User: What surface of the OmpR/PhoB-type domain-containing protein does this antibody Fv cover?

Target: MNKVLFGYYIGPDIQLDIIHKHLINTSGRLKSGKRERIPLRDTKLRLLMYLLAHGDKGVITTQRLMINVWDKYGLRSSAPRLWQVMQDLKLTLSMMGIDDDFISRVDNKGYQVNSAIVTALYCESRLQNLPINDTFSVDESRELHPSL

Starting design: VH: EVQLQQSGPELVQPGASVKISCKTSGYKITDEDMHWVKQSHGKSLEWIGGIDTSSGLTSYKQSFKDKATLTVDKSSSTAYMELNSLTSEDSAVYYCATEYGDYWGQGTLVTVSA VL: DILLTQSPAILSVSPGERVSFSCRASQSVGDKLHWFQQRINGSPRLLIEYATHLISGIPSRFSGSGSGTDFTLTINSVESEDIADYYCQQTKTTTRTFGSGTKLEIK

Predicted complex (target, then binder):
């Protein structure tokens, strides 16, 4: 069975849509002051995707984040820039209702993620390998995690 | 390598408009905000505005809100700034720059002649 | 808008001397203060970001210090290639602002 990663689920209510580059509240009822969807620019999206994909493997070093968010894409990275984009990402997650402790700084090493509330979302690839997101199925073998 | 290539110099009459292009290469234009900066008469640098190149959302210095319009064409990897109703005070070199200031265009000289 | 005051307007020094550039903000910008070099007929070049972080590829003779409202760029041994205008910039607010600049001349 061919599976295509199209997103992540964070806690009970929040979905990352990789194809359309949005965080989406899926609760079905929007509370006062919360955003239903928030778009993500590419650097913030890449940061979040890397954290979600590798958070179950322990602490993610600042160097790995800088490489995979900036350097591989021809952009200059730095620790201050990573810190700034990380704070912006944490603010965005907070606006969706995700607690500040979802992503934690580990001094002099990097960041860790509460991966217990993260679930990768796949759809069937027979429909196509292109970004089509109107239909998906959640595979009961959700513990299988594709590496990037 | 990251490059910002601006359109060439402009000699225009008062009251005209000019549209300056800033073509990017070496990175995806939607990765970082784009900013525009004016430098006239050997003076200091003056921020005009910025655009979130992914969403198209703009911010302008108040003095430029009725003067400048920032746009982006994602398909051509090109940012644009249009200046309207030109006067001699608009004669300057104009730069595009990436979000953190690492990369700047070469500058576009705009000369408004009477 | 946050006003950035650079002083002096002109620094004239001999090769090998230590030189310092001052930038003062009208209100706190935290560490969101950056330094640029602009040579004659050139585009601005980022030297220091976030007050103290030297950009890779910039010579180690350049350094930055300060926080809040008072900031300093230092060249510990000036070279002839350092002849340029130097600008500070703040990014604390959405409206970014630059200082008026300091011209470095070599005697």
């Amino acid at each position: 069975m061919n599976k295509v990663l199209f997103g992540y689920y964070i806690g009970p209510d929040i979905q990352l849509d990789i194809i359309h580059k949005h965080l989406i509240n899926t609760s079905g009822r929007l509370k006062s002051g919360k955003r239903e969807r928030i778009p993500l620019r590419d650097t913030k999206l890449r940061l979040l995707m890397y954290l979600l994909a590798h958070g179950d493997k322990g602490v993610i070093t600042t160097q790995r984040l800088m490489i995979n968010v900036w350097d591989k894409y021809g952009l200059r990275s730095s620790a201050p820039r990573l810190w700034q984009v990380m704070q912006d990402l944490k603010l965005t997650l907070s606006m969706m209702g995700i607690d500040d402790d979802f992503i934690s700084r580990v001094d002099n090493k990097g960041y860790q993620v509460n991966s217990a509330i993260v679930t990768a979302l796949y759809c069937e690839s027979r429909l196509q390998n292109l970004p089509i997101n109107d239909t998906f199925s959640v595979d009961e073998s959700r513990e299988l995690h594709p590496s990037l | 390598e990251v490059q910002l290539q601006q359109s060439g110099p402009e000699l225009v009459q008062p009251g005209a408009s000019v549209k300056i292009s800033c073509k990017t290469s070496g990175y995806k234009i939607t990765d970082e905000d784009m900013h525009w900066v004016k430098q006239s008469h050997g003076k200091s640098l003056e921020w005009i505005g910025g655009i979130d190149t992914s969403s198209g959302l703009t911010s302008y210095k108040q003095s430029f809100k009725d003067k400048a319009t920032l746009t982006v064409d994602k398909s051509s990897s090109t940012a644009y700034m249009e200046l309207n109703s030109l006067t001699s005070e608009d004669s300057a070199v104009y730069y595009c720059a990436t979000e953190y200031g690492d990369y700047w265009g070469q500058g576009t000289l705009v000369t408004v002649s009477a | 808008d946050i006003l950035l005051t650079q002083s002096p307007a002109i620094l004239s020094v001999s090769p090998g001397e230590r030189v310092s550039f001052s930038c003062r903000a009208s209100q706190s910008v935290g560490d969101k203060l950056h330094w640029f070099q602009q040579r004659i007929n050139g585009s601005p070049r980022l030297l220091i970001e976030y007050a103290t972080h030297l950009i890779s590829g910039i010579p180690s003779r350049f350094s930055g210090s300060g926080s809040g409202t008072d900031f300093t760029l230092t060249i510990n041994s000036v070279e002839s290639e350092d002849i340029a205008d130097y600008y500070c910039q703040q990014t604390k607010t959405t409206t970014r602002t630059f200082g008026s600049g300091t011209k470095l001349e070599i005697k």

Advisor: It covers an arginine-rich patch, where target R41, R46, R76 and R81 meet acidic antibody residues, while target L75 and P80 offer nonpolar surface. Numbering runs sequentially along each chain. The structures and binding effects are all computed, with none measured experimentally.

User: What's the likely effect of heavy-chain Y100G, in CDR-H3, where the tyrosine rests against target R81?

Advisor: Likely a large loss in binding. Glycine hardly reaches target R81, and the surrounding salt bridges rearrange, with light-chain E49 losing its hold on that arginine. The ring probably helps position it.

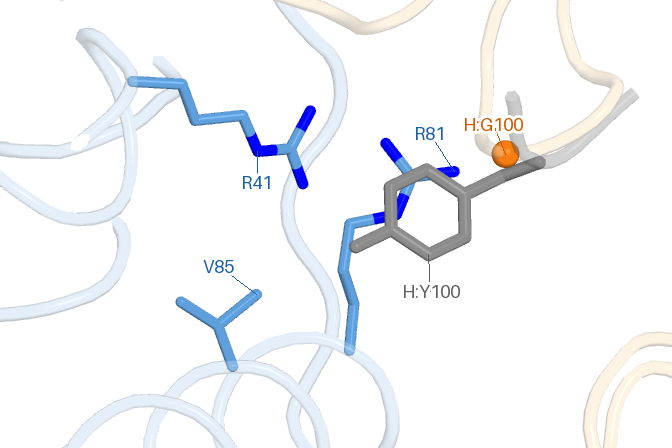
Heavy-chain Y100G, with the old side chain gray, the new residue orange, and target R41, R81 and V85 blue. Throughout, dashed lines are the polar contacts of just the one model drawn; some don't hold up in repeat predictions, and the text doesn't count them.

User: Heavy-chain S54, in CDR-H2, lies against target R41. Which direction does binding move with S54E?

Advisor: Predicted binding stays about flat, so serine remains. Glutamate keeps that contact and forms a salt bridge with target K21, but sits near target D42, whose like charge may cancel the benefit.

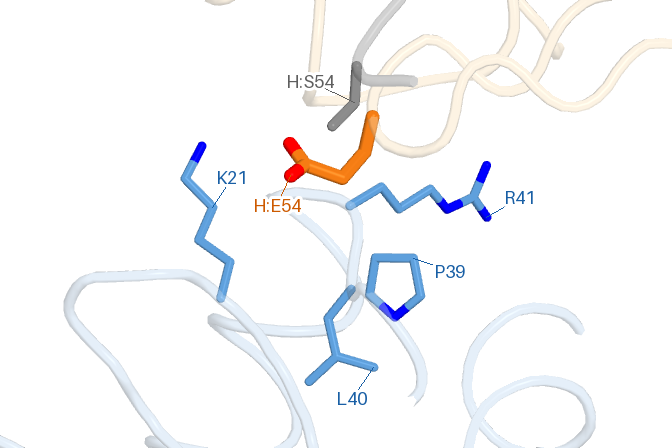
Heavy-chain S54E with target K21, P39, L40 and R41.

User: Light-chain framework residue E49 hydrogen-bonds to target S78 and pairs with target R81. Is the binder worse after E49S?

Advisor: Yes, it is predicted to bind far worse. No reliable pose emerges, so the new contacts are unknown. Serine presumably lacks the reach and charge to hold the arginine.

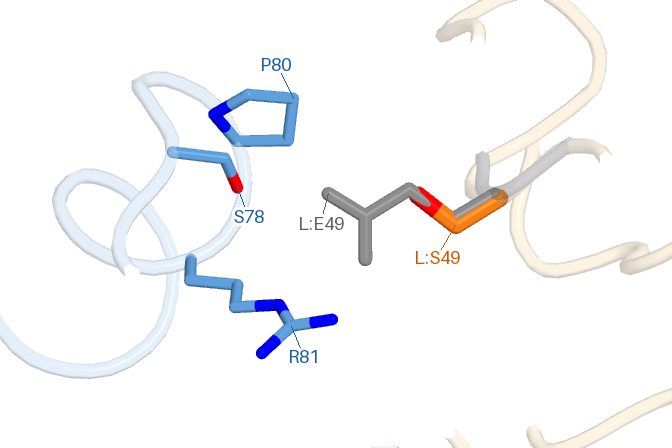
Light-chain E49S laid onto the earlier pose, with target S78, P80 and R81.

User: Before I order heavy-chain E32L, Y100L and Y103E together, do they hurt? Besides Y100's contact with target R81, E32 grazes target R41, W70 and L75, and Y103 grazes target G74 and R76.

Advisor: Yes, modeled binding suffers. In a shifted pose, heavy-chain L32 meets target L75, heavy-chain L100 scarcely reaches target R81, and heavy-chain E103 has no stable partner. Losing the ring at 100 may contribute, but this step cannot separate the changes.

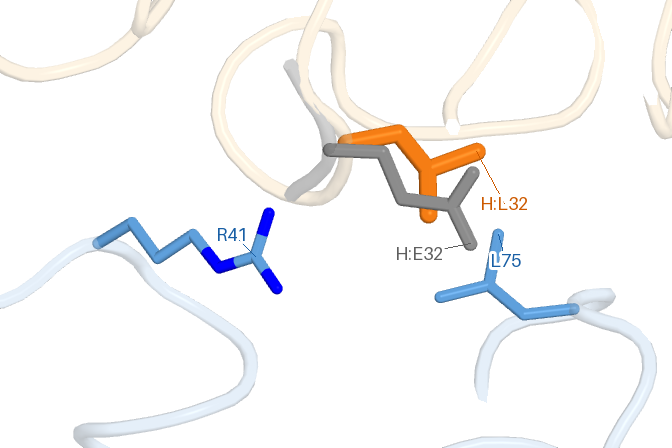
Heavy-chain E32L with target R41 and L75, the old binder laid onto the new pose.

User: What's the likely effect of heavy-chain Y100F, at that same contact with target R81?

Advisor: Likely a gain in binding, making this the best design so far. Phenylalanine keeps the contact, heavy-chain T30 and S54 gain hydrogen bonds to the backbone of target D42 and L40, and heavy-chain S55 meets target P39. Dropping the hydroxyl while keeping the ring may let the loops settle better.

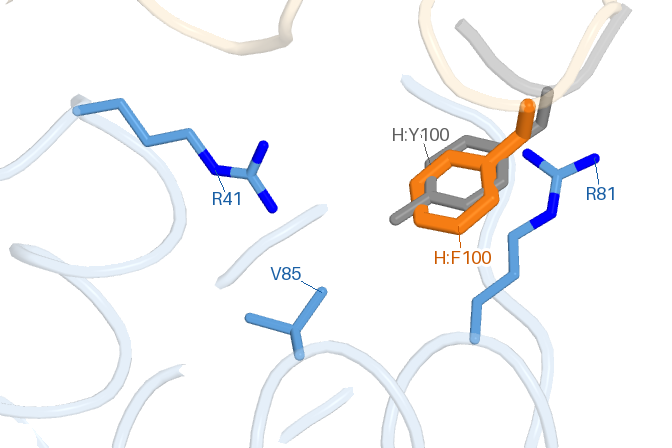
Heavy-chain Y100F with target R41, R81 and V85.

User: Which way does binding move with heavy-chain T30Y plus light-chain K32Y and S56Y? The old residues respectively hydrogen-bond to target D42, brush target Q84, and make a backbone hydrogen bond with target R76.

Advisor: Sharply downward, in the prediction. Light-chain Y32 engages target W83 and Q84, but light-chain Y56 loses its hydrogen bond, and heavy-chain Y30 lies against target D42, bonded only through the backbone. The pose shifts, and heavy-chain K28 loses its salt bridge to that aspartate. The combined bulk may be too much.

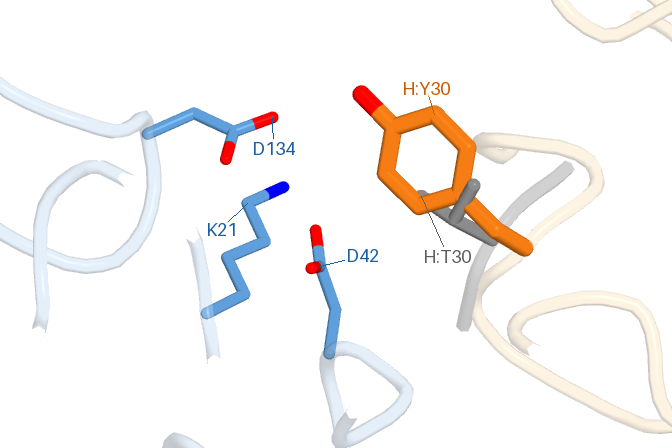
Heavy-chain T30Y with target K21, D42 and D134.

User: Is the binder worse than the best design so far after heavy-chain D33Y, F100G and D102S? D33 pairs with target R41, F100 leans on target R81, and D102 bridges target R76 and R81.

Advisor: Yes, its computed binding is far worse. The tyrosine lies against target R41, the serine hydrogen-bonds to target R76, and the glycine makes no lasting contact. Removing two charges and the CDR-H3 ring together probably leaves the arginines poorly held.

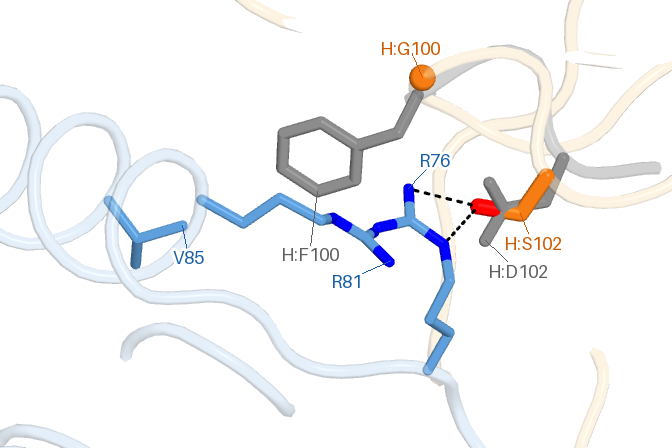
Heavy-chain D102S and F100G with target R76, R81 and V85.

User: Before I order heavy-chain D31E and F100L with light-chain Y50N, do they hurt? D31 pairs with target R46 and contacts target T43 and L75, while the two rings cover target R81 and P80.

Advisor: Yes, binding is expected to suffer badly. The pose is too uncertain for contacts to explain why. Losing both rings and lengthening the acid are each plausible causes.

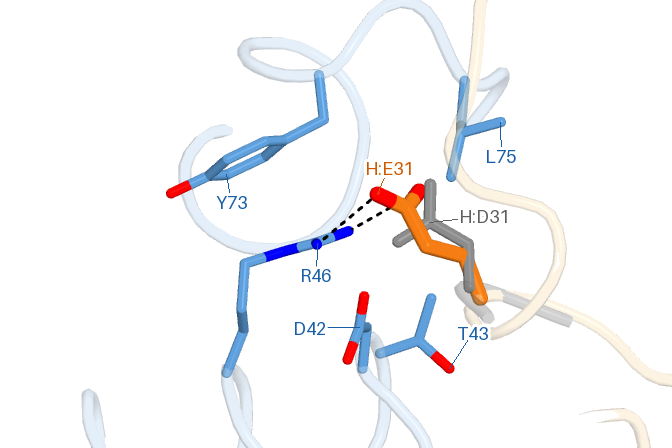
Heavy-chain D31E with target D42, T43, R46 and L75.

User: What's the likely effect of heavy-chain G26L and Y103L with light-chain H53T? The first two positions skim target Y73 and R76, and the histidine rests on target P80.

Advisor: Likely a loss in binding. Neither leucine finds a steady partner, while threonine still meets target P80. These small contact differences leave the loss unexplained.

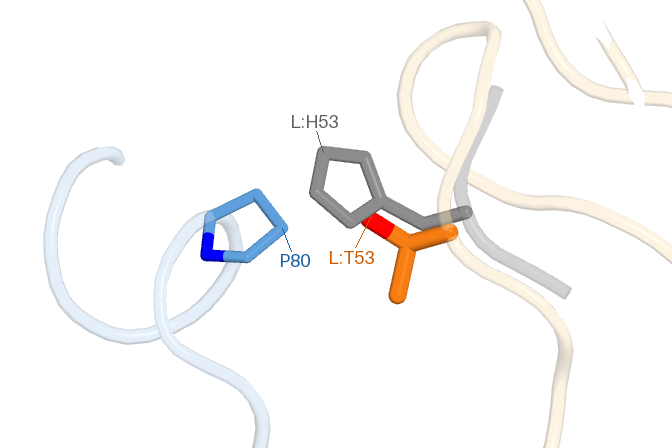
Light-chain H53T with target P80.

User: Light-chain T95, in CDR-L3, has no lasting target contact. Where does binding move with T95I?

Advisor: Essentially nowhere, by the prediction, and threonine stays. Isoleucine also sits clear of the target, which probably explains the indifference.

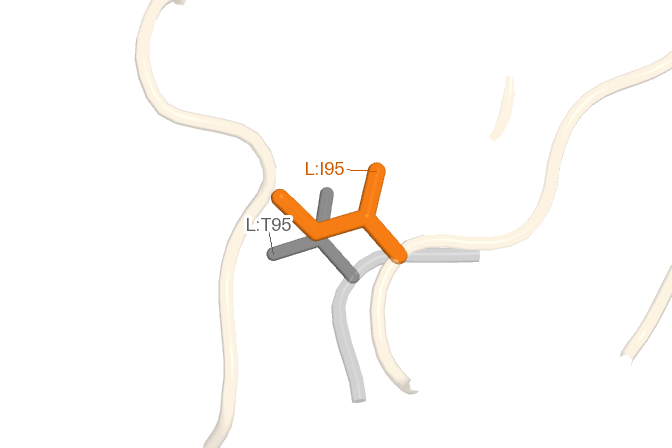
Light-chain T95I, with no target residue near enough to draw.

User: Is the binder worse after heavy-chain F100D, which replaces the ring against target R81 with an acid?

Advisor: Yes, it is modeled to bind far worse. Aspartate does form a salt bridge with target R81, but the pose moves and the contacts gained with phenylalanine disappear. A broad, flat face against this arginine seems to matter more here than opposite charge.

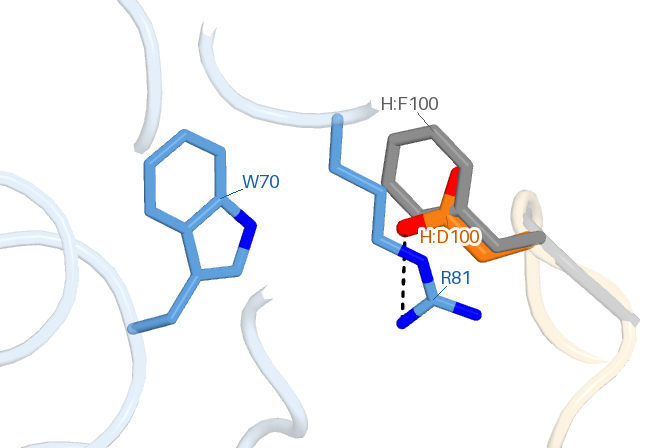
Heavy-chain F100D with target W70 and R81, the old binder laid onto the new pose.

User: Heavy-chain E32, in CDR-H1, only brushes target R41, T43, W70 and L75. Before I order E32P, does it hurt?

Advisor: Yes, predicted binding suffers greatly. Proline meets target L75, but the binder shifts, and heavy-chain T30 and D31 lose backbone hydrogen bonds to target D42 and T43, though D31 bonds to T43 another way. Proline's rigidity may distort the loop.

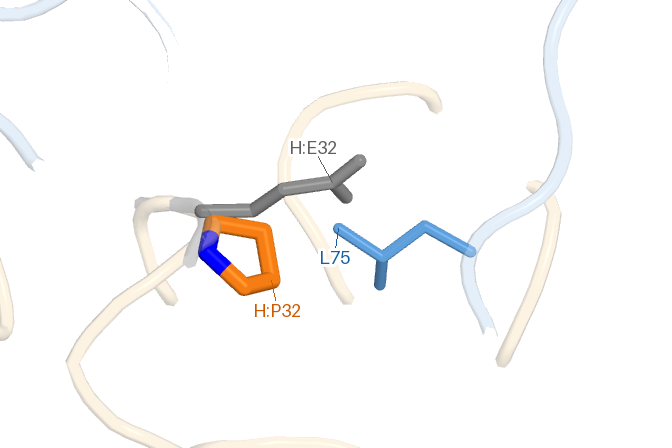
Heavy-chain E32P with target L75, the old binder laid onto the new pose.

User: Heavy-chain S54 now touches target R41 and hydrogen-bonds to target L40's backbone. What's the likely effect of S54E with heavy-chain F100 present?

Advisor: Likely a gain in binding, and the change is kept. Glutamate pairs with target K21 and lies against target L40 and R41. Its earlier closeness to target D42 is absent, which may let the salt bridge pay off.

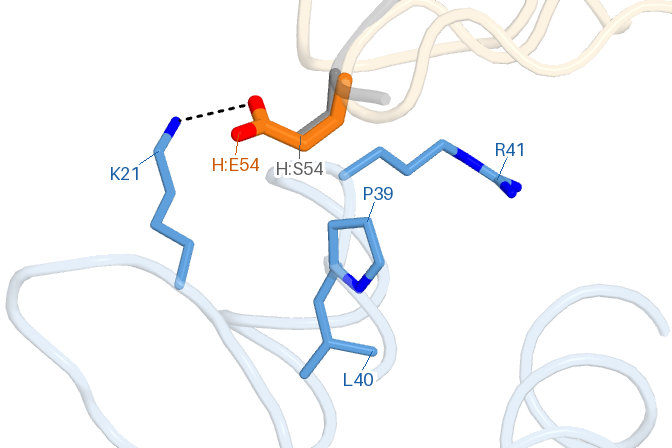
Heavy-chain S54E with target K21, P39, L40 and R41.

User: Which direction does binding move with heavy-chain D33P plus light-chain K32T and T94K? D33 pairs with target R41, K32 now hydrogen-bonds to target Q84, and T94 has no regular partner.

Advisor: Upward, as computed, so all three carry forward. Proline sits against target R41, which loses its salt bridge with heavy-chain E99 but gains one with heavy-chain D52. Neither new light-chain residue holds the target. The rearrangement around that arginine may help, but no change is tested alone.

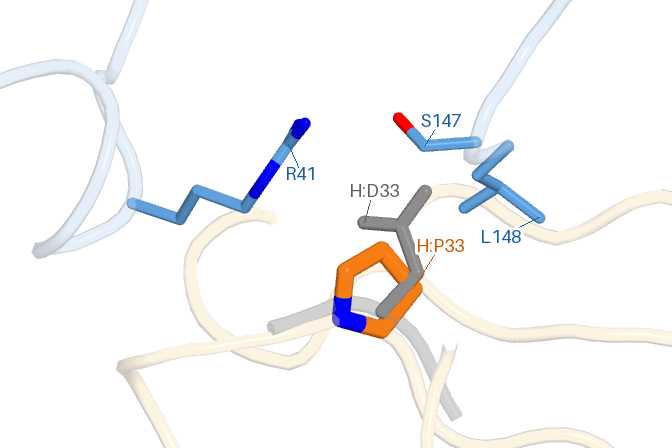
Heavy-chain D33P with target R41, S147 and L148.

User: Light-chain K92, in CDR-L3, makes no consistent target contact. Is the binder worse after K92I?

Advisor: No, it is expected to bind about the same, probably because isoleucine makes none either. Lysine stays.

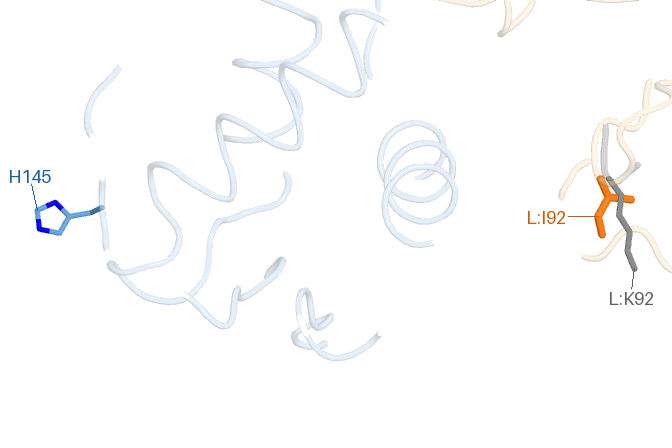
Light-chain K92I with target H145.

User: Which design is best overall?

Advisor: The one with heavy-chain D33P, S54E and Y100F and light-chain K32T and T94K. It is predicted to bind far better than the start, with a confidently modeled interface.

Its sequence: VH: EVQLQQSGPELVQPGASVKISCKTSGYKITDEPMHWVKQSHGKSLEWIGGIDTESGLTSYKQSFKDKATLTVDKSSSTAYMELNSLTSEDSAVYYCATEFGDYWGQGTLVTVSA VL: DILLTQSPAILSVSPGERVSFSCRASQSVGDTLHWFQQRINGSPRLLIEYATHLISGIPSRFSGSGSGTDFTLTINSVESEDIADYYCQQTKTKTRTFGSGTKLEIK

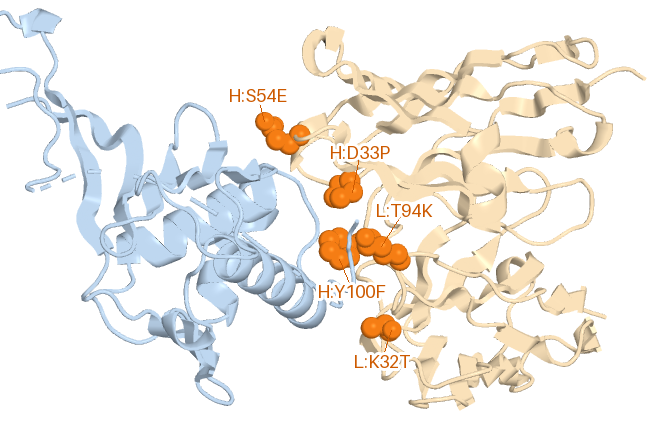
The whole complex, with the target pale blue, the binder pale orange, and side chains that differ from the start as orange spheres.

User: What does this target want from a binder?

Advisor: The predictions favor acids facing its basic residues: heavy-chain D31 at target R46, heavy-chain D52 at target R41, heavy-chain E54 at target K21, heavy-chain D102 at target R76 and R81, and light-chain E49 at target R81. They also favor an aromatic ring at heavy-chain 100, preferably phenylalanine, against target R81 and V85.

The best design also keeps heavy-chain K28 and T30 bonded to target D42, heavy-chain Y27 on target L75, and light-chain Y50 and H53 on target P80, though none of these is probed alone.

The predictions argue against glycine or aspartate at heavy-chain 100, serine at light-chain 49, proline at heavy-chain 32, and adding several bulky rings at once. Isolated changes in light-chain CDR-L3 appear to offer little, while a neutral change at the interface can be worth revisiting once the contacts around it shift.